Side-chain replacements in a minibinder against a Bacteroides FPG-type domain-containing protein

The target was an FPG-type domain-containing protein from Bacteroides, possibly a single domain of it.

Target sequence: MSTVQIYDLYAQKIADITNVPYPYIVILRDKNLLNLKEARDKLIRHDYWKLVKTNKFTHNQILENLAGIYDVNKRQILYAIKFKPKRTYYCQQCGSQLSKIKFIRNNGICDRCISNQIKL

Its site was a largely helical surface combining nonpolar side chains with charged ones. The binder was a 64-residue helical miniprotein.

Starting sequence: SRRETKRFMRNRFRTPAELAAFRDALERLFDFFAADGDKALPIIMTLQSHLNIVAEIERERAAQ

Co-folded model of the target and the binder:
């Protein structure tokens, strides 16, 4: 499955879950808001808990099912459902990664966004 | 850039109804990813940045 086909699959699944019109998700994808791995892992987490709530499947049955759907191994499924992100800081305007020091010094905004605000 | 994104939004969502629908889409996506808390922080921060731009455009149009 190509990268474009994978993004289309994930965008459609997100649209179905959120009731967001598909064209809006495509816009956000085109602006690099949807990292492929993060989108996949979020969908895995959503599908996992949905299947758990049905009470129809064992834990291992769910892992095997999702590994097949997302074309990953069971370890990658376990990682997605148990993931604890490191504490990182991001610009409140553009989302670029910041050190803790810069986040505090700039009141949550990166140097580029601050520079753009001054020019305006 | 933020300026280019704002220009794109003004041109693509010309009516208040179109822009409000886009704002609603951003809010739904924000809620979807925000359920993971820190796991989705980069996406959440970018969604918030875009919501802030939408709010600016809404304020500007209301002042016309």
């Amino acid at each position: 499955m190509s990268t474009v086909q994978i993004y289309d699959l994930y965008a459609q699944k997100i649209a179905d879950i959120t009731n967001v019109p598909y064209p809006y998700i495509v816009i956000l994808r085109d602006k690099n808001l949807l990292n492929l791995k993060e989108a996949r892992d979020k969908l895995i987490r959503h599908d996992y808990w949905k299947l758990v709530k049905t009470n129809k499947f064992t834990h291992n049955q769910i892992l095997e099912n999702l590994a097949g759907i997302y074309d990953v191994n069971k370890r990658q499924i376990l990682y997605a459902i148990k993931f604890k992100p490191k504490r990182t800081y991001y610009c409140q305007q553009c989302g670029s990664q910041l050190s803790k020091i810069k986040f505090i010094r700039n009141n949550g905004i990166c140097d580029r966004c601050i520079s753009n605000q001054i020019k305006l | 850039s933020r300026r280019e994104t704002k220009r794109f939004m003004r041109n693509r969502f010309r009516t208040p109804a179109e822009l409000a629908a886009f704002r609603d889409a951003l809010e739904r996506l924000f809620d979807f990813f925000a359920a993971d808390g820190d796991k989705a922080l980069p996406i959440i921060m970018t969604l918030q940045s875009h919501l802030n731009i939408v709010a600016e455009i809404e304020r500007e149009r209301a002042a016309q």

Initially, the binder's second helix lay against target Val20, Tyr24 and their neighbors, the following loop met target Lys42 and Arg45, and the third helix reached target Leu33. All structures and binding outcomes here were computed by structure prediction, and none was measured. Each variant was made from the best design so far, the incumbent, and compared with it. Replacements were carried forward only where stated.

The first variant, L26D with D36W, was predicted to bind far more weakly than the incumbent. Binder Leu26 had grazed target Leu28, and binder Asp36 had formed salt bridges with target Lys42 and Arg45. No reliable pose emerged for the variant. A charge beside a leucine, or a bulky ring replacing a paired acid, could each have been responsible.

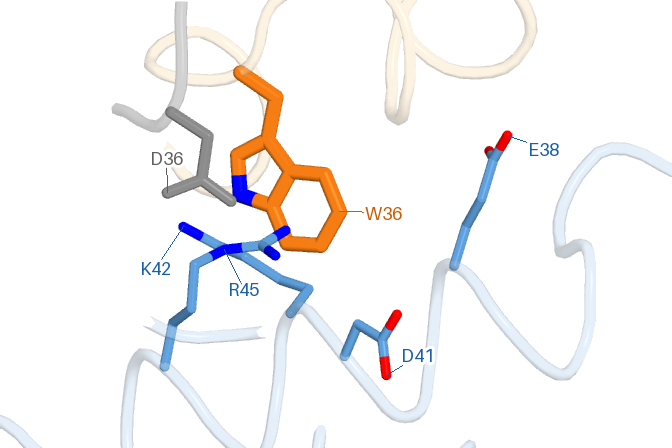
D36W, overlaid on the earlier pose near target Glu38, Asp41, Lys42 and Arg45, with the old side chain gray, the new one orange and target residues blue. These views use one predicted model apiece and draw its polar contacts as dashes; only those that persist from model to model count as bonds in the text.

Bearing N52D, the binder had about the same predicted affinity. Its third-helix Asn52 had only brushed target Gln92, and the aspartate made no lasting contact, suggesting a peripheral position.

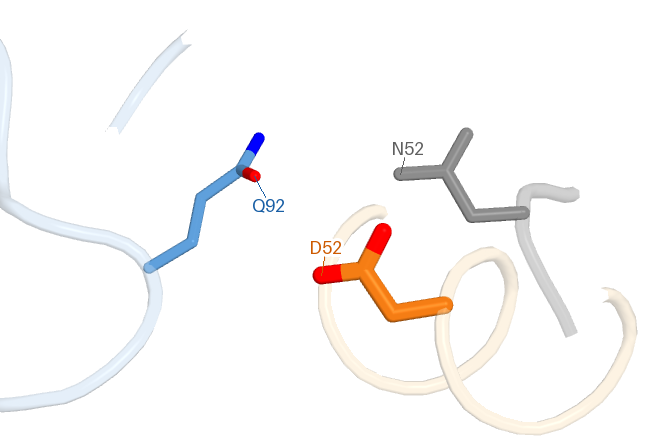
N52D with target Gln92.

The D36E and L47Y variant appeared, in the model, to bind less strongly. Binder Glu36 kept the salt bridges to target Lys42 and Arg45. Binder position 47 exchanged a faint contact with target Leu28 for a hydrogen bond to the backbone of target Leu33. Elsewhere, contacts were gained around target Tyr24, but binder Leu29 lost target Val20 and binder Phe32 lost target His46. The larger side chains may have disturbed the seating of the second helix.

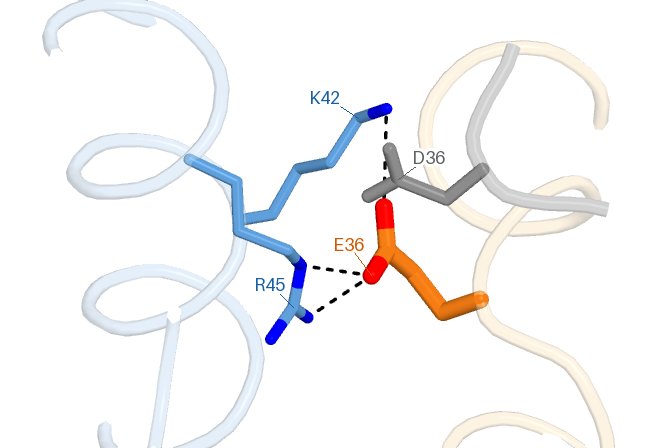
D36E with target Lys42 and Arg45.

With F8R and L29Q, the binder was predicted to hold the target far less firmly, and its placement became uncertain. Binder Phe8, in the first helix, had rested on target Ile27, and binder Leu29, in the second, on target Val20 and Ile25. Polar groups probably suited these nonpolar surfaces poorly, although neither replacement was tested alone.

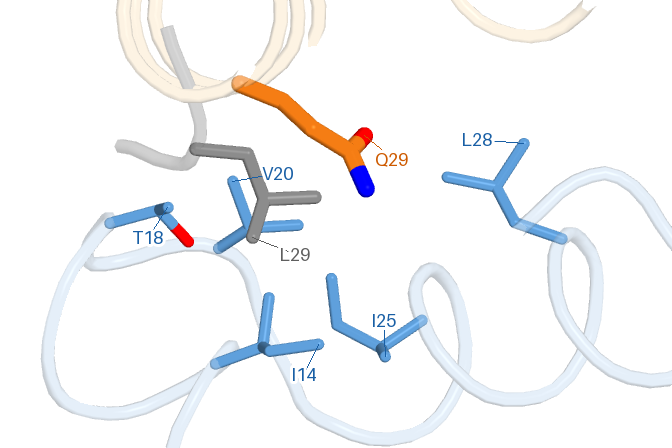
L29Q with target Ile14, Thr18, Val20, Ile25 and Leu28.

The predicted effect of L41F was neither stronger nor weaker binding. Binder Leu41, in the loop, had no persistent partner, whereas phenylalanine reached target Tyr89, Lys100 and Ile104. The added contacts did not explain the unchanged outcome.

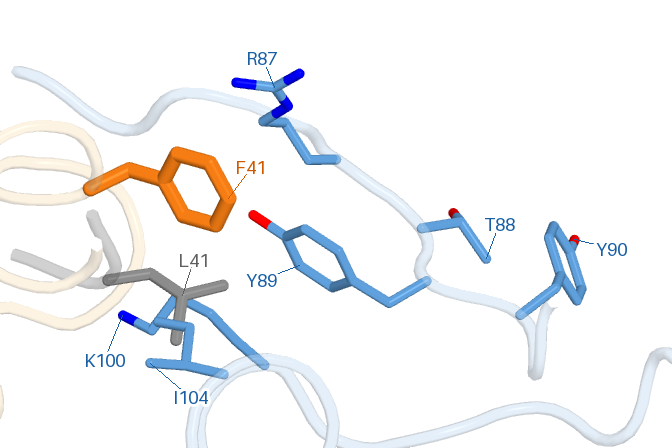
L41F with target Tyr89, Lys100, Ile104 and neighbors.

R28K with I44A gave stronger predicted binding and became the incumbent. Binder Lys28 stayed against target Val20 but lacked the arginine's hydrogen bond to the backbone of target Asn19. Binder position 44 had no stable contact before or after. Binder Phe33 gained a backbone hydrogen bond to target Lys42, while binder Asp36 lost its salt bridge to that residue. A small repositioning may have helped, but neither replacement could be credited alone.

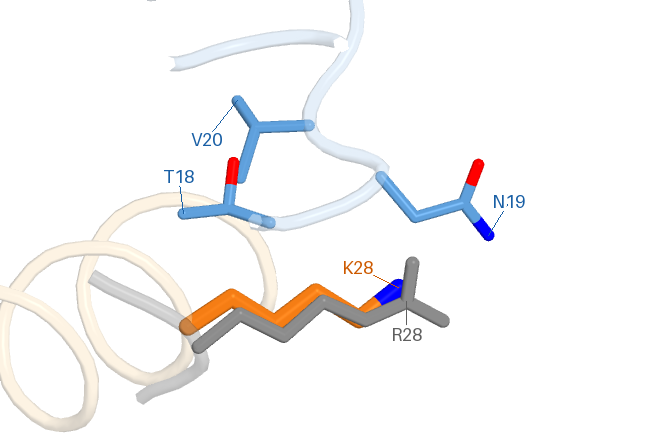
R28K with target Thr18, Asn19 and Val20.

Carrying E60D, the binder was expected to bind with essentially unchanged strength. Neither acid engaged the target from this position late in the third helix.

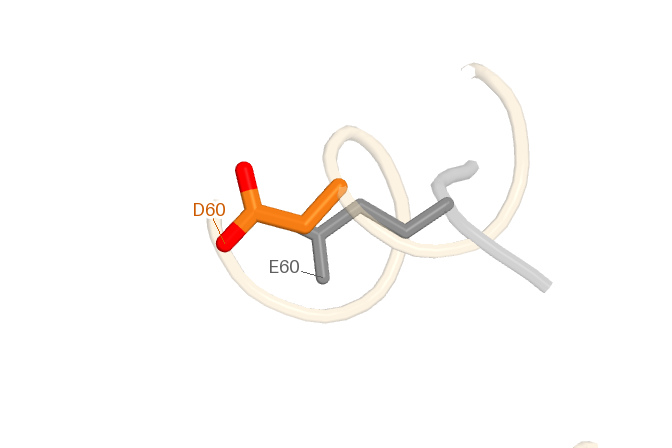
E60D, with no target residue near enough to be drawn.

The F13M and A21V variant seemed to bind less strongly in the prediction. Binder Phe13, in the first loop, had packed against target Tyr24 and Ile27, and methionine kept neither contact. Binder Val21 met target Tyr24 more fully than alanine had. Either the loss of a ring or the added bulk at position 21 might have been the cost.

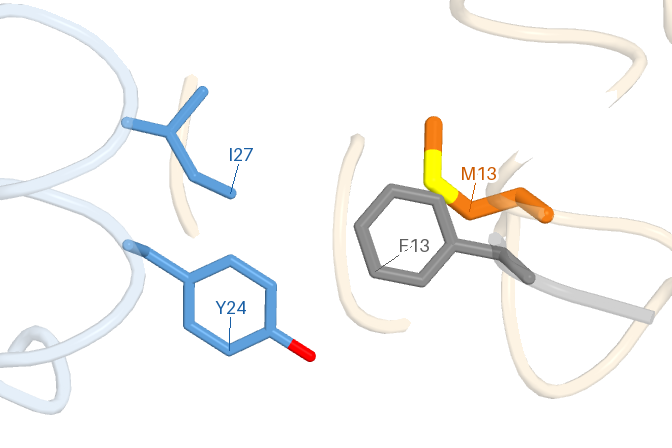
F13M with target Tyr24 and Ile27.

With F22Y and I43A, the modelled binder held the target less firmly. Binder Tyr22 lay against target Tyr24, as phenylalanine had. In the third helix, binder Ala43 kept the backbone hydrogen bond to target Glu38 but lost isoleucine's packing on target Leu34. Binder Phe33 also lost its hydrogen bond to target Lys42. Reduced nonpolar packing was a plausible cause, though the new hydroxyl could have contributed.

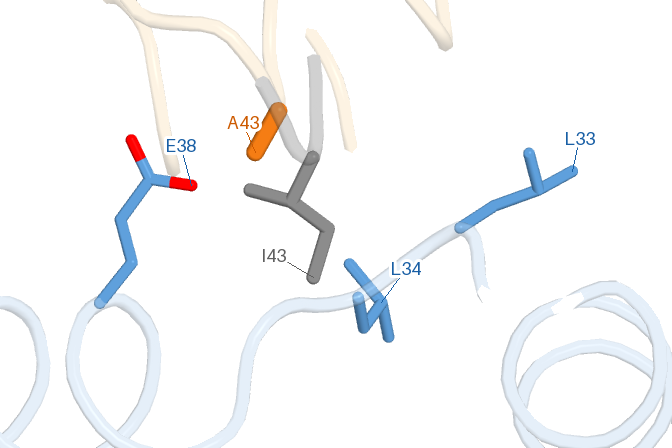
I43A with target Leu33, Leu34 and Glu38.

D24N left predicted binding about the same. Binder position 24, although on the second helix, had no lasting target contact as either acid or amide.

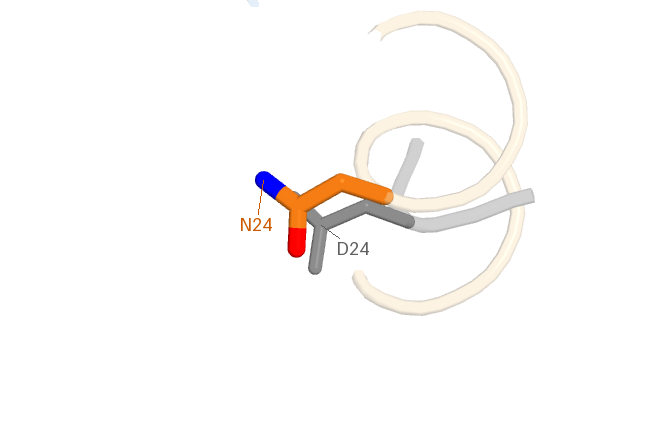
D24N, with no target residue within drawing range.

F32Y with D38K gave weaker predicted binding than the incumbent. Binder Phe32 had nestled among target Ile17, Thr18, Lys42, Leu43 and His46, and tyrosine lost the last two. Binder Asp38, which in this incumbent formed salt bridges with target Lys42 and Arg45, became a lysine resting on target Pro85. The hydroxyl may have fitted the pocket poorly, and the reversed charge probably disfavored the basic patch.

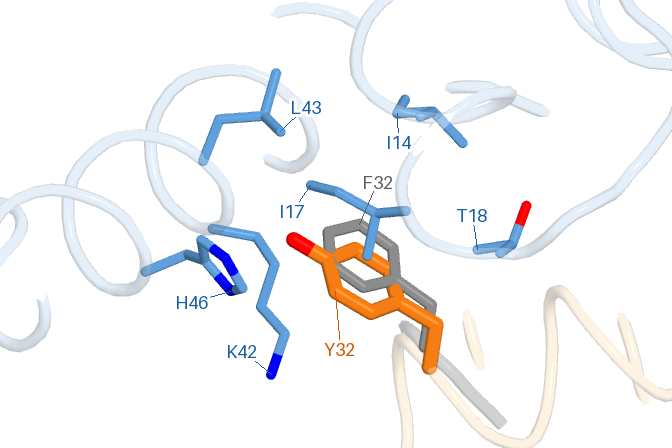
F32Y with target Ile14, Ile17, Thr18, Lys42, Leu43 and His46.

Bearing H50A, the binder was predicted to bind more strongly, and this variant became the incumbent. Binder His50, in the third helix, had touched target Leu33, whereas alanine made no regular contact. The pose shifted, bringing binder Phe22 and Leu26 onto target Leu28 and binder Phe33 onto target Ala39, though Phe33 lost its hydrogen bond to target Lys42. Removing the histidine apparently let the second helix settle against nonpolar surface.

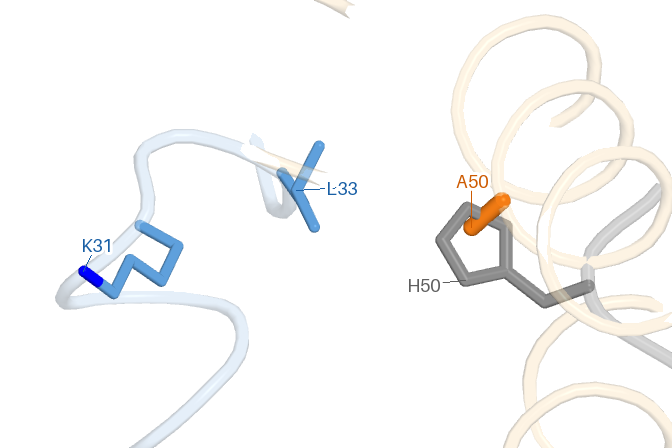
H50A with target Lys31 and Leu33.

The A25E and T46K variant appeared to match the incumbent in predicted affinity. Binder Glu25 retained target Val20 and Tyr24 and added Pro21, while binder Lys46 lay on target Leu33 as threonine had. The pose moved, and binder Ile43 lost its backbone hydrogen bond to target Glu38. Both long side chains could presumably pack through their carbons while leaving their charges exposed.

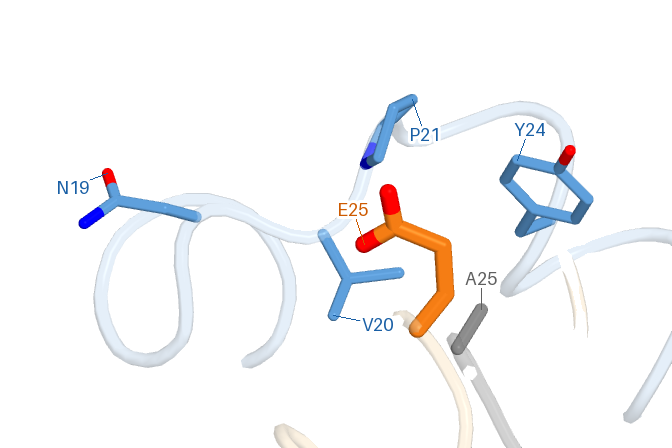
A25E with target Asn19, Val20, Pro21 and Tyr24.

With G37Y and K39M, the modelled binder held the target about as firmly. In the binder loop, Tyr37 packed on target Pro85, which glycine had only skimmed. Binder Met39 reached target Asp41, Lys42, Arg45, Ala80 and Phe83, where lysine had no steady partner. Binder Pro42 and Ile43 lost contacts with target Glu38, possibly offsetting the gains.

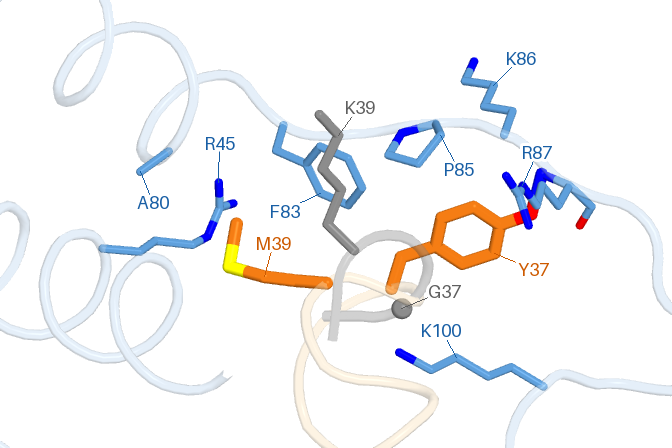
K39M and G37Y with target Arg45, Ala80, Phe83, Pro85 and neighbors.

K28E with P42S had little effect on predicted binding. Binder Glu28 kept target Val20 and added Thr18, suggesting that a positive charge was unnecessary there. Binder Ser42 replaced proline's packing on target Glu38 with a backbone hydrogen bond. Binder Asp36 gained a salt bridge to target Arg45, while binder Phe22, Ala25 and Phe32 each lost some packing.

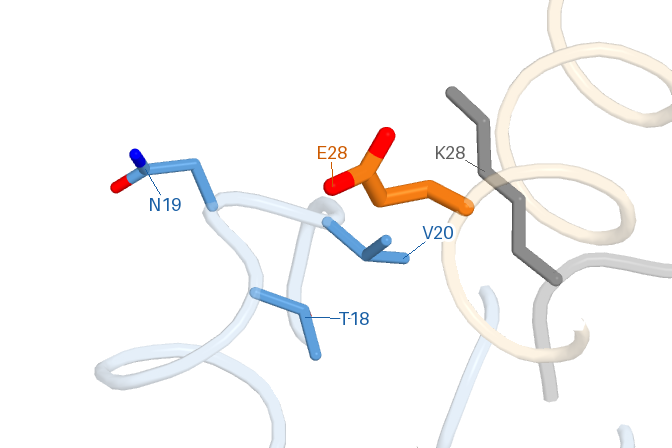
K28E with target Thr18, Asn19 and Val20.

K39Y was equivalent to the incumbent in predicted strength. Unlike lysine, binder Tyr39 packed against target Arg45, Phe83, Lys84 and Pro85 and hydrogen-bonded to the backbone of Phe83 and Lys84. As in the Met39 variant, binder Pro42 and Ile43 lost contacts with target Glu38, so the loop may merely have traded one attachment for another.

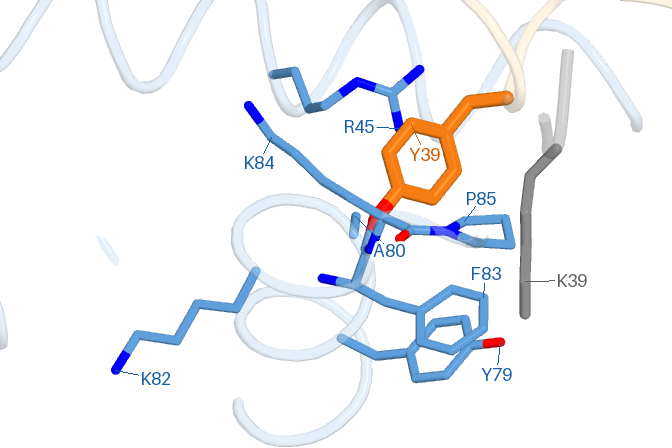
K39Y with target Arg45, Phe83, Lys84, Pro85 and neighbors.

Carrying G37A, the binder showed about the same computed affinity. Glycine had grazed target Pro85, Tyr89 and Lys100, and alanine grazed target Arg45 and Lys100. Binder Asp38 gained a hydrogen bond to target Tyr89, while binder Ile43 lost its contacts with target Leu34 and Glu38. The loop evidently did not require glycine.

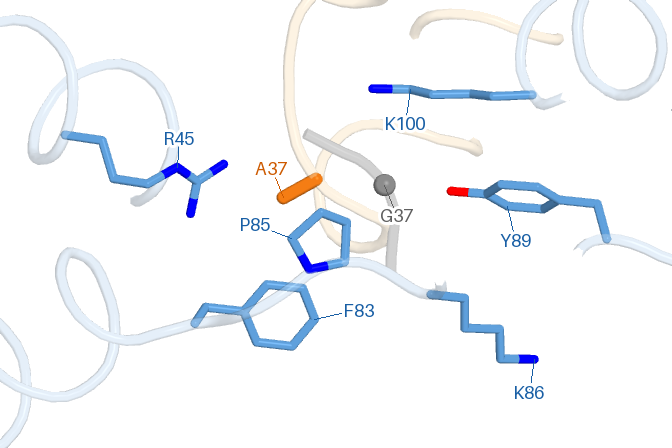
G37A with target Arg45, Pro85, Tyr89, Lys100 and neighbors.

The F13Y and A25V variant was predicted to bind more strongly and became the incumbent. Binder Tyr13 only brushed target Tyr24 and Ile27, whereas phenylalanine had packed on Tyr24, so close contact there was apparently dispensable. Binder Val25 kept alanine's partners, target Val20 and Tyr24. Binder Leu29 gained target Ile25, and binder Leu47 gained target Leu34 as binder Phe33 lost it. Valine may have filled its nonpolar niche better, but its effect was not isolated.

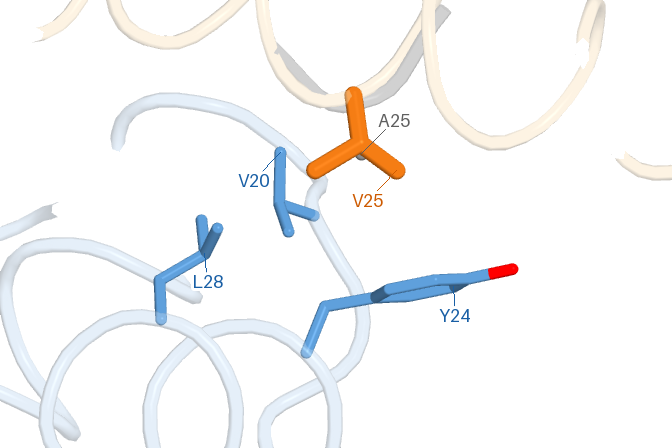
A25V with target Val20, Tyr24 and Leu28.

With F32M and L41E, the binder was predicted to hold the target far less firmly. Binder Met32 retained only target Thr18, losing Ile17, Leu43, His46 and both the packing and backbone hydrogen bond with Lys42. Binder Glu41 formed salt bridges with target Lys42, Arg45 and Arg87, where leucine had just grazed Arg45. Binder Leu26, Lys28 and Leu29 also lost packing. The missing ring, the new charge or both may have displaced the second helix.

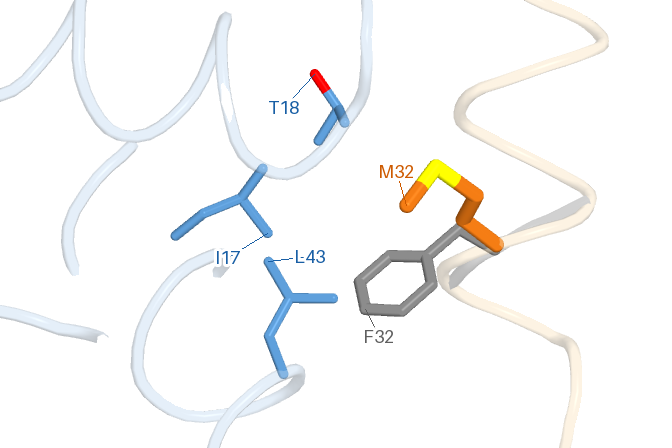
F32M with target Ile17, Thr18 and Leu43, the old binder overlaid on the new pose.

The best design overall carried F13Y, A25V, R28K, I44A and H50A. It had a confidently modelled interface and was predicted to bind far more strongly than the starting design.

Final sequence: SRRETKRFMRNRYRTPAELAAFRDVLEKLFDFFAADGDKALPIAMTLQSALNIVAEIERERAAQ

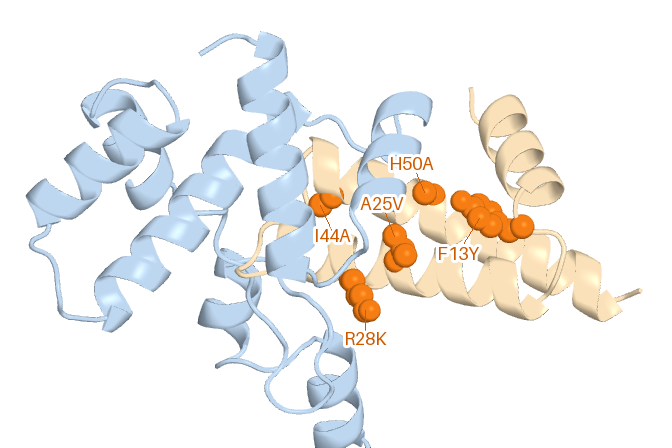
The final complex, with the target pale blue, the binder pale orange and side chains that differ from the start as orange spheres.

The predictions favored a binder with a nonpolar second helix covering target Val20, Tyr24, Ile25 and Leu28 through binder Phe22, Val25, Leu26 and Leu29. Binder Phe32 occupied the pocket by target Ile17, Leu43 and His46, with binder Phe33 alongside on target Ile14 and Ala39, and both made backbone hydrogen bonds to target Lys42. On the flanks, binder Phe8 covered target Ile27, and binder Ile43 and Leu47 covered target Leu34. An acid at binder position 38 complemented target Lys42 and Arg45, and alanine was preferred to histidine at binder position 50.

Subject to the uncertainty of paired replacements, the predictions argued against polar side chains at binder positions 8, 26 and 29, replacing Phe32, shortening Ile43, enlarging Asp36 or reversing the charge of Asp38. Extra contacts from binder loop positions 37, 39 and 41 brought no predicted gain.